Engineer: The target is a helix-turn-helix domain-containing protein from Gracilimonas: MKYDAELLEATSIVIRRLREEKGFSQEELAAQSGLSRSMIDRTERRERLPSLDVFLKLAPALETKASAIVSLIEKELEKKEGD

The starting antibody Fv, numbered sequentially along each chain, is: VH: QVQLQESGPGLVKPSETLSLTCTVSGGSISRGRQIYGWIRQPPGKGLEWIGSINNRGFTTYNPSLKSRVTISVDTSKNQFSLKMNSMTAADTAVYYCARTRYFSIYSSGYGGARAFAYWGQGTLVTVSS VL: QSALTQPPSVSGAPGQRVAISCTGSSADNGILGPIHWYQQLPRTAPKLLIYGGNKRPSGVPDRFSGSQSGTSASLVITGLQPEDEADYFCQSFDLYRLYRVFGTGTKVTVL

Folding the sequences together gives this model.
Amino acid sequence: MKYDAELLEATSIVIRRLREEKGFSQEELAAQSGLSRSMIDRTERRERLPSLDVFLKLAPALETKASAIVSLIEKELEKKEGD
Amino acid sequence: QVQLQESGPGLVKPSETLSLTCTVSGGSISRGRQIYGWIRQPPGKGLEWIGSINNRGFTTYNPSLKSRVTISVDTSKNQFSLKMNSMTAADTAVYYCARTRYFSIYSSGYGGARAFAYWGQGTLVTVSS
Amino acid sequence: QSALTQPPSVSGAPGQRVAISCTGSSADNGILGPIHWYQQLPRTAPKLLIYGGNKRPSGVPDRFSGSQSGTSASLVITGLQPEDEADYFCQSFDLYRLYRVFGTGTKVTVL
Repeated sequence: MKYDAELLEATSIVIRRLREEKGFSQEELAAQSGLSRSMIDRTERRERLPSLDVFLKLAPALETKASAIVSLIEKELEKKEGD
Repeated sequence: QVQLQESGPGLVKPSETLSLTCTVSGGSISRGRQIYGWIRQPPGKGLEWIGSINNRGFTTYNPSLKSRVTISVDTSKNQFSLKMNSMTAADTAVYYCARTRYFSIYSSGYGGARAFAYWGQGTLVTVSS
Repeated sequence: QSALTQPPSVSGAPGQRVAISCTGSSADNGILGPIHWYQQLPRTAPKLLIYGGNKRPSGVPDRFSGSQSGTSASLVITGLQPEDEADYFCQSFDLYRLYRVFGTGTKVTVL
């Protein structure tokens, strides 16, 4: 399966930024969201795009809504277009 | 049980640097996942967030103050600090340190980890020649 | 200009209901997280009153309630008491810019 590289990068940036702001390690975010650490790590390393259900699990742990995470991803994509 | 106490000078001369320290007792900065903040309030006015830091040293700052503010943490002393350069009379305010409550890997509820649940008593800093 | 706007003051008689709005401006309506509310009694530090839009910490009376829809939030005090006379601030987190923002503040006066 092949993902859009810009989308992988934007998603990585957003998830890592929110995780680091919360002070979570990847292990702590995984525990809080009910996901594997490998899922978090691969998302941040741009190796995997989270499914909708993964976003729905991440959002409460990051104290936001999945729709807000998607909006943040869209803003990151807009930055690249604005170059 | 968790207590925060601001310390530092109450009087600062114009153009000089303010340095404040918040000492945390009843909890460990290095082992907690809480976020620590500095907030100020000019006399008779509202609250202004200055910046925050977590136990890993990740800082965020109010964009209007960012050019002259540095927040740091010293986990060995269980303290975090504020430095603010180029003080003016407009910077006269009560300065509070604060901490979030629900910052743990097992009990962070929706919306709780970014709220400041514990506050120091505040310290008045006057900028005067 | 503030990203969260509150009315400067509201008032009510003892026993009545008052509501305090907290509204993000459309220019600064980036992506705000949950709204929190603080009560500040005279000459004291702020106290967390409502978090996550509608949750009360232990020890906060149930006459205080909050609600949030998008970037708009409301704090409601029912059965207004003289000790509720204080300043009230909303606060949120800008998820895009990673900063916290306090509302402009509302003084509640009990008549």

Analyst: All structures and binding changes here are computed predictions, unconfirmed by measurement.

Engineer: What should I expect from heavy-chain Y to L at position 106 with light-chain I to K at position 31?

Analyst: Probably much weaker binding. Y106 has no lasting target contact, while I31 rests against the target's helical L72 and K75. The mutant cannot be placed reliably. A lysine beside K75 could be repelled, but the replacements aren't tested separately.

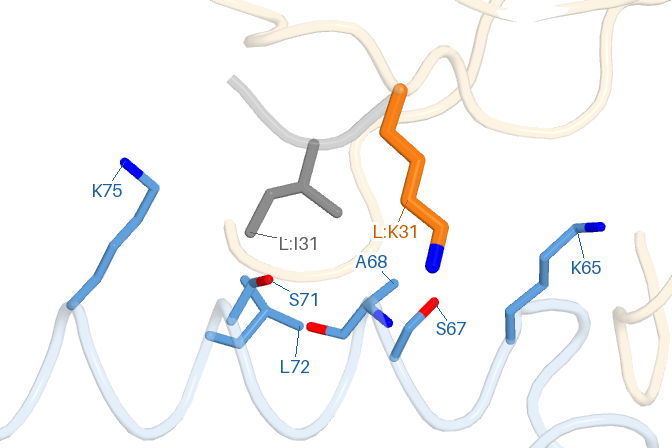
Light-chain I to K at position 31, overlaid on the earlier pose near target L72 and K75, with the old side chain gray, the new orange and target residues blue. Here and below, any dashes link polar atoms that lie close in one sampled model; the text counts only contacts that most of the models share.

Engineer: I can only fund improvements. Does light-chain L to E at position 98 qualify?

Analyst: It doesn't; predicted binding drops sharply. L98, in CDR-L3, lies against the target's helical R17 and E21. With glutamate the pose is uncertain, plausibly because a greasy contact gives way to a negative charge beside E21.

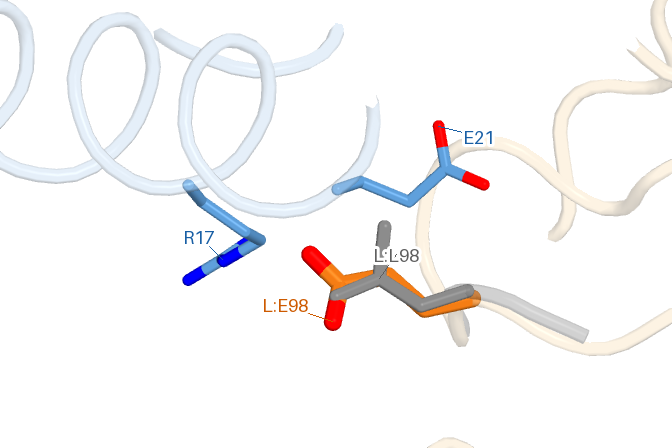
Light-chain L to E at position 98, with target R17 and E21.

Engineer: Does heavy-chain S to G at position 108 with light-chain Y to L at position 96 beat the best design so far?

Analyst: No, it is predicted to be equivalent. Neither residue at 108 holds the target, and leucine keeps tyrosine's contacts with target L72 and K75, so the ring seems dispensable. New contacts from heavy-chain N54 to target G23 and light-chain N29 to K75 bring no net gain.

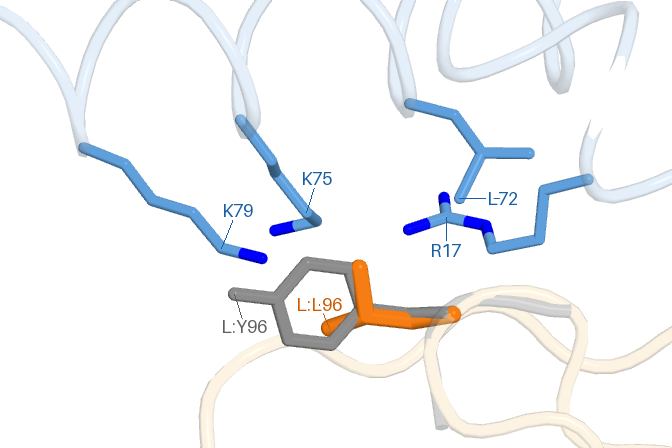
Light-chain Y to L at position 96, with target L72 and K75.

Engineer: What is expected of heavy-chain F to Y at position 103?

Analyst: Probably unchanged binding. F103, in CDR-H3, leans on the target's loop residue F24, whereas tyrosine only grazes target E63. The F24 contact apparently contributes little.

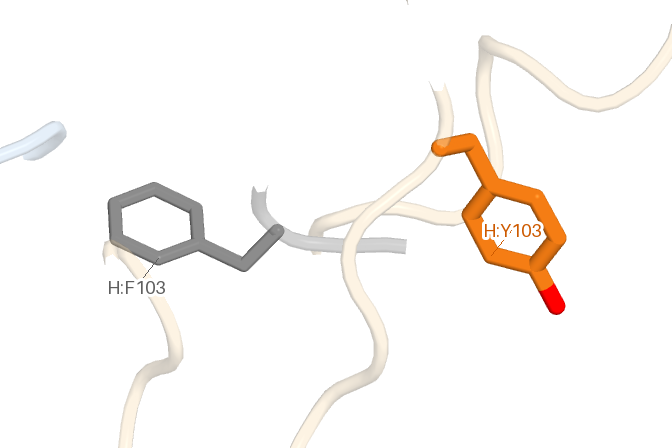
Heavy-chain F to Y at position 103, with the old binder overlaid on the new pose.

Engineer: Is heavy-chain F to L at position 103 with S to E at position 108 worth funding?

Analyst: No; predicted binding is flat. Leucine gives up target F24, and glutamate, like serine, finds no stable partner. Both positions look tolerant.

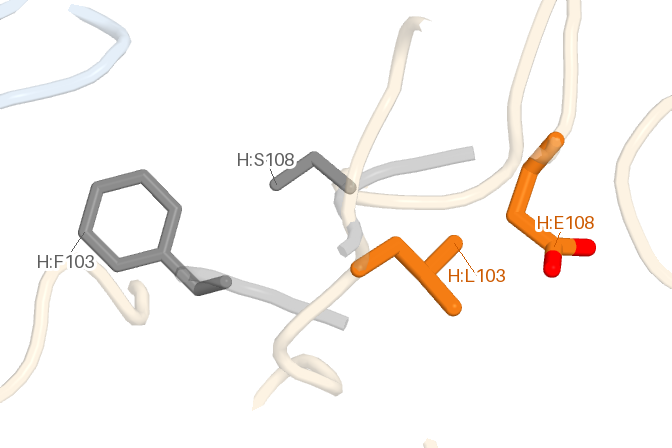
Heavy-chain F to L at position 103 and S to E at position 108, with the old binder overlaid on the new pose.

Engineer: Is light-chain L to M at position 98 a stronger binder?

Analyst: No, equivalent in the prediction. Methionine covers target R17 and E21 as leucine does. Those charged residues have hydrocarbon stems, which probably suit either nonpolar side chain.

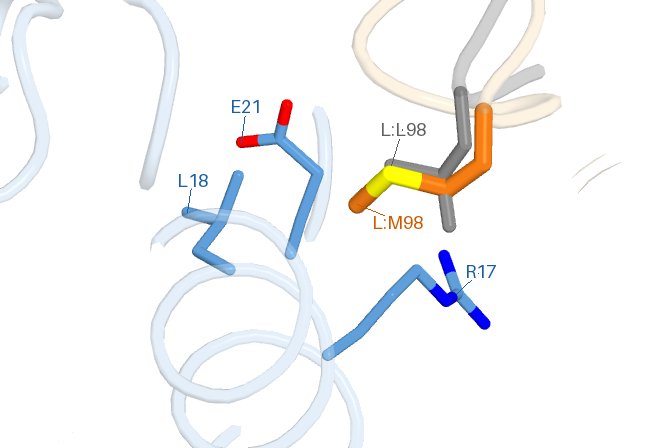
Light-chain L to M at position 98, with target R17, L18 and E21.

Engineer: What happens with heavy-chain R to F at position 56 and F to Y at position 58?

Analyst: Probably diminished binding. In CDR-H2, R56 meets the target's loop at G23, and F58 lies on helical E20 and E21. The mutant has no dependable pose. Losing a positive charge near acidic residues might hurt, as might the added hydroxyl.

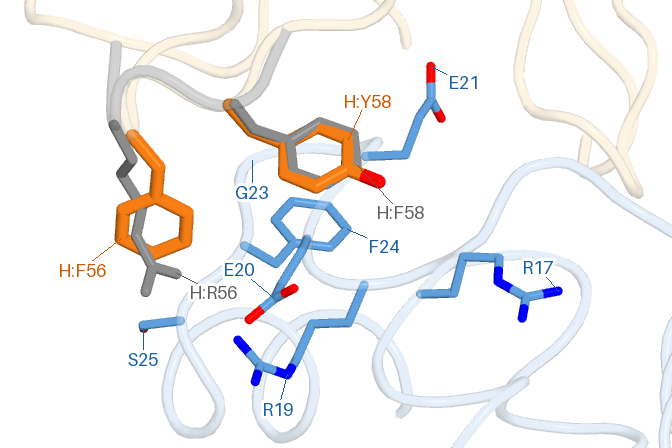
Heavy-chain R to F at position 56 and F to Y at position 58, with target E20, E21 and G23.

Engineer: Does heavy-chain A to K at position 113 with light-chain L to S at position 98 earn funding?

Analyst: It doesn't; predicted binding falls steeply. A113 touches target E63 and hydrogen-bonds to it through its own backbone, while L98 covers R17 and E21. The new arrangement is unresolved. Serine may be too small and polar for that patch, though lysine could also interfere near target K22.

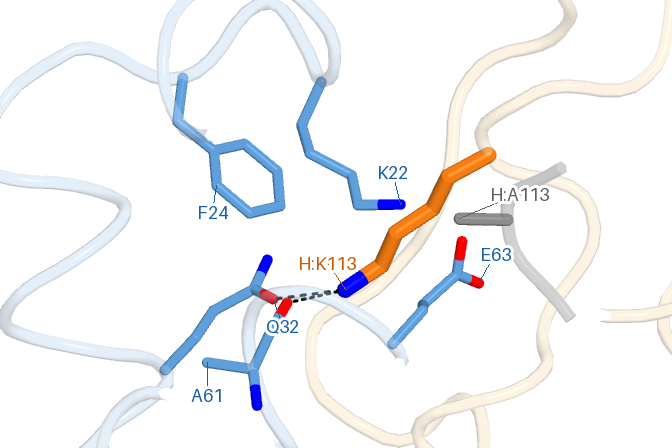
Heavy-chain A to K at position 113, with target K22 and E63.

Engineer: Would heavy-chain G to S at position 109 with light-chain F to R at position 93 bind more strongly?

Analyst: No, it is predicted to be weaker. G109 brushes target E63, and F93 sits against E21. No trustworthy pose emerges. Arginine might pair with E21, but light-chain R100 already does; losing the ring or glycine's flexibility could explain the decline.

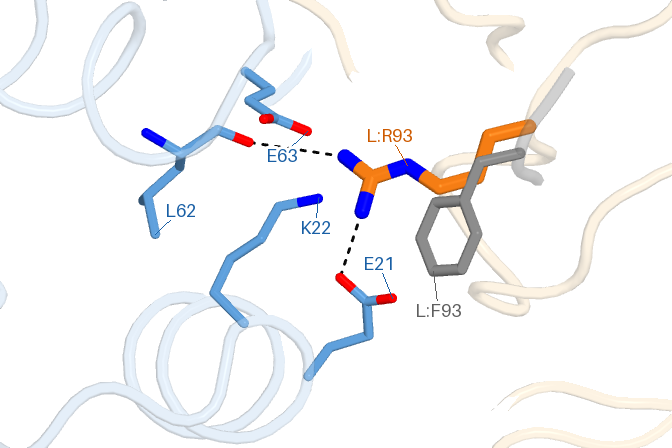
Light-chain F to R at position 93, with target E21 and K22.

Engineer: What is the outlook for heavy-chain R to G at position 114 with light-chain L to F at position 95?

Analyst: Probably greatly diminished binding. R114 forms a salt bridge with target E21 and hydrogen-bonds to the backbone of L62 and E63; L95 contacts T64 and L72. The mutant's placement is uncertain. Glycine cannot supply arginine's side-chain bonds, making it the likelier cause, though it isn't isolated.

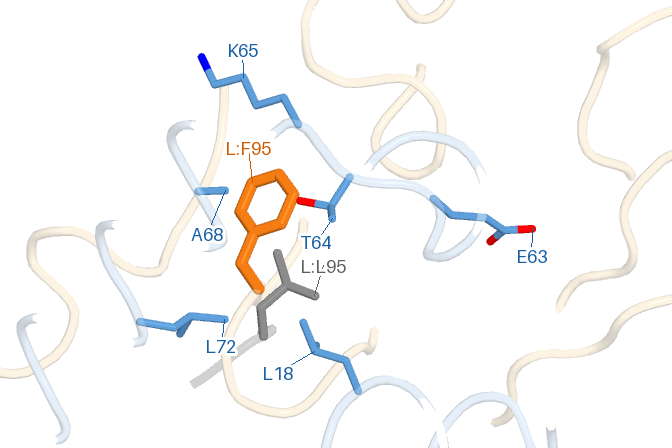
Light-chain L to F at position 95, with target T64 and L72.

Engineer: Does heavy-chain A to P at position 113 make the budget?

Analyst: No; predicted binding stays level. Proline lacks a backbone NH, and the hydrogen bond to target E63 disappears, leaving a glancing contact. Heavy-chain Y110 also leaves target T64, and R114 nears the like-charged K22. The contacts don't explain why this costs so little.

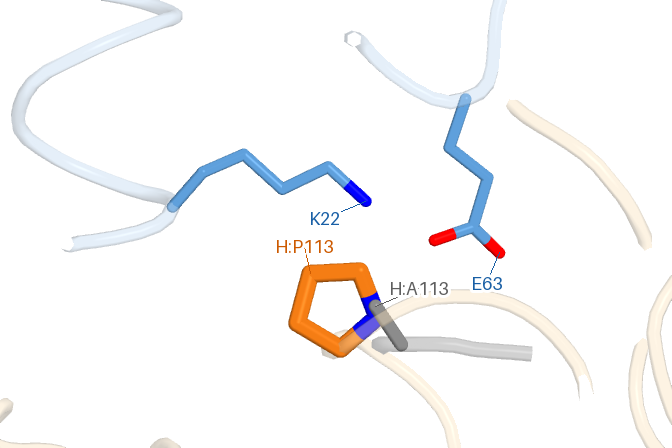
Heavy-chain A to P at position 113, with target K22 and E63.

Engineer: Is heavy-chain R to H at position 114 stronger than the best design so far?

Analyst: No, weaker by prediction, with no clear pose. Histidine is shorter and mostly neutral, so it probably cannot reproduce arginine's links to target E21 and the L62 and E63 backbone.

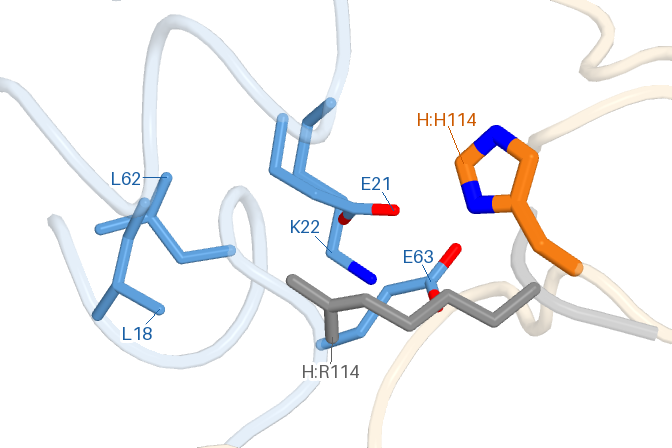
Heavy-chain R to H at position 114, with target E21, L62 and E63.

Engineer: What should heavy-chain G to S at position 32 do?

Analyst: Probably improve binding, so it becomes the best design so far. Neither residue holds the target, but serine may restrict CDR-H1 and shift its neighbors. Heavy-chain R33 gains target G23, N54 hydrogen-bonds to the E21 backbone, and Y102 meets E63. Meanwhile R114 loses its bonds to E21, L62 and E63, so that particular network seems replaceable.

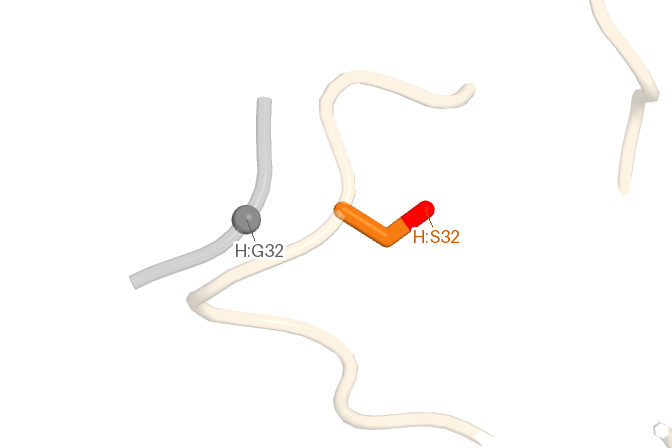
Heavy-chain G to S at position 32.

Engineer: On that background, does heavy-chain N to H at position 55 with A to V at position 113 qualify for funding?

Analyst: It qualifies; predicted binding rises, and both carry forward. N55 skims target G23, whereas histidine settles against it, perhaps because glycine leaves backbone exposed for a ring. Valine, like alanine here, only grazes E63. Light-chain I31 and L95 gain target S71 and T64 respectively, while heavy-chain Y110 loses a backbone bond to T64. Neither replacement can claim sole credit.

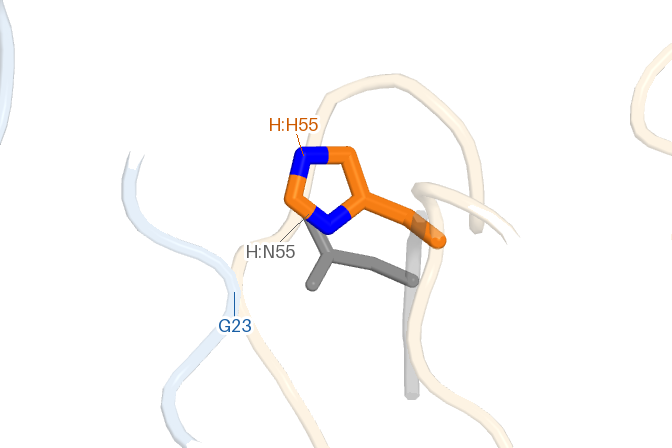
Heavy-chain N to H at position 55, with target G23.

Engineer: Does adding light-chain L to F at position 95 strengthen binding?

Analyst: No, the prediction is about equal, so leucine stays. Phenylalanine keeps target T64 and L72 and adds L18 and E63. Light-chain Y96 bonds to target E76, but R97 approaches the like-charged K75 and I31 leaves S71, possibly offsetting the gains. This tolerance points to the glycine at heavy-chain 114 in the earlier pair, although the background differs.

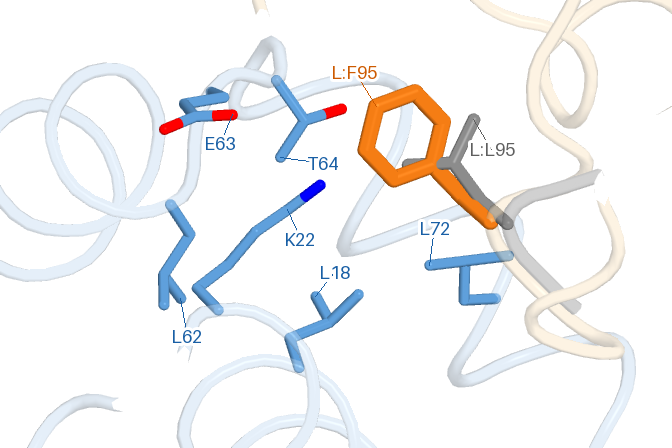
Light-chain L to F at position 95, with target L18, E63, T64 and L72.

Engineer: What is expected from heavy-chain R to N at position 33 with light-chain L to M at position 95?

Analyst: Probably improved binding, and both join the best design so far. R33 lies on target G23 and F24; asparagine keeps G23 and hydrogen-bonds to the K22 backbone, a good fit for a short amide. Methionine keeps L72 but drops T64. Light-chain Y96, R97 and I31 shift much as with phenylalanine at 95, which hints that asparagine matters, without isolating it.

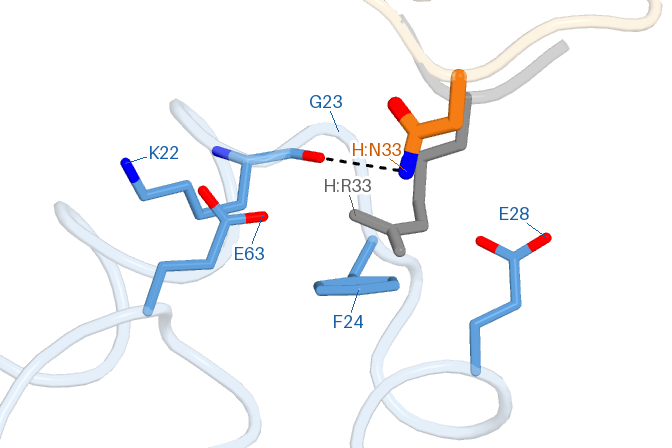
Heavy-chain R to N at position 33, with target K22, G23 and F24.

Engineer: Would you fund heavy-chain V to P at position 113 with light-chain L to Q at position 98?

Analyst: No; predicted binding goes far down. V113 has only a faint contact with target E63, while L98 covers R17 and E21. The mutant's pose is unreliable. Proline is tolerated in the starting design, so I suspect polar glutamine on that patch.

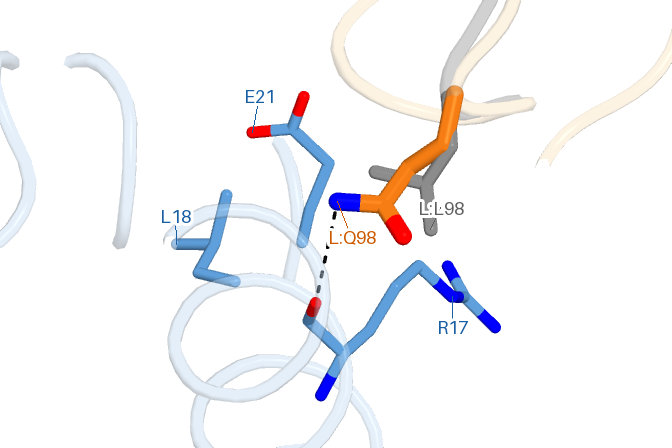
Light-chain L to Q at position 98, with target R17, L18 and E21.

Engineer: Which design is best overall?

Analyst: The one combining heavy-chain S32, N33, H55 and V113 with light-chain M95. It is predicted to bind far better than the start, with a confidently modelled interface: VH: QVQLQESGPGLVKPSETLSLTCTVSGGSISRSNQIYGWIRQPPGKGLEWIGSINHRGFTTYNPSLKSRVTISVDTSKNQFSLKMNSMTAADTAVYYCARTRYFSIYSSGYGGVRAFAYWGQGTLVTVSS VL: QSALTQPPSVSGAPGQRVAISCTGSSADNGILGPIHWYQQLPRTAPKLLIYGGNKRPSGVPDRFSGSQSGTSASLVITGLQPEDEADYFCQSFDMYRLYRVFGTGTKVTVL

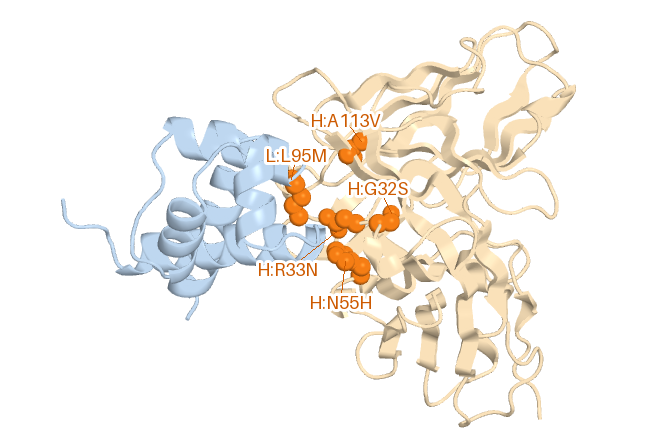
The final complex, with the target pale blue, the binder pale orange and side chains that differ from the start as orange spheres.

Engineer: What does this target want from a binder?

Analyst: The predictions favor nonpolar cover on its helices: leucine or methionine at light-chain 98 over R17 and E21, and hydrophobic side chains at light-chain 31, 95 and 96 around L72 and K75. E21 also takes rings from light-chain F93 and heavy-chain F58, and a salt bridge from light-chain R100.

Around target K22 and G23, they favor heavy-chain N33 and N54 bonding to backbone and H55 lying alongside, with S32 helping indirectly. Keep arginine at heavy-chain 56 and 114, which finally pair with target E28 and E63 respectively. Heavy-chain 103 and 108 appear forgiving.

Avoid polar or acidic residues at light-chain 98 and shorter ones at heavy-chain 114. Positive charges at light-chain 31 and 93 are also suspect, though they appear only in paired replacements.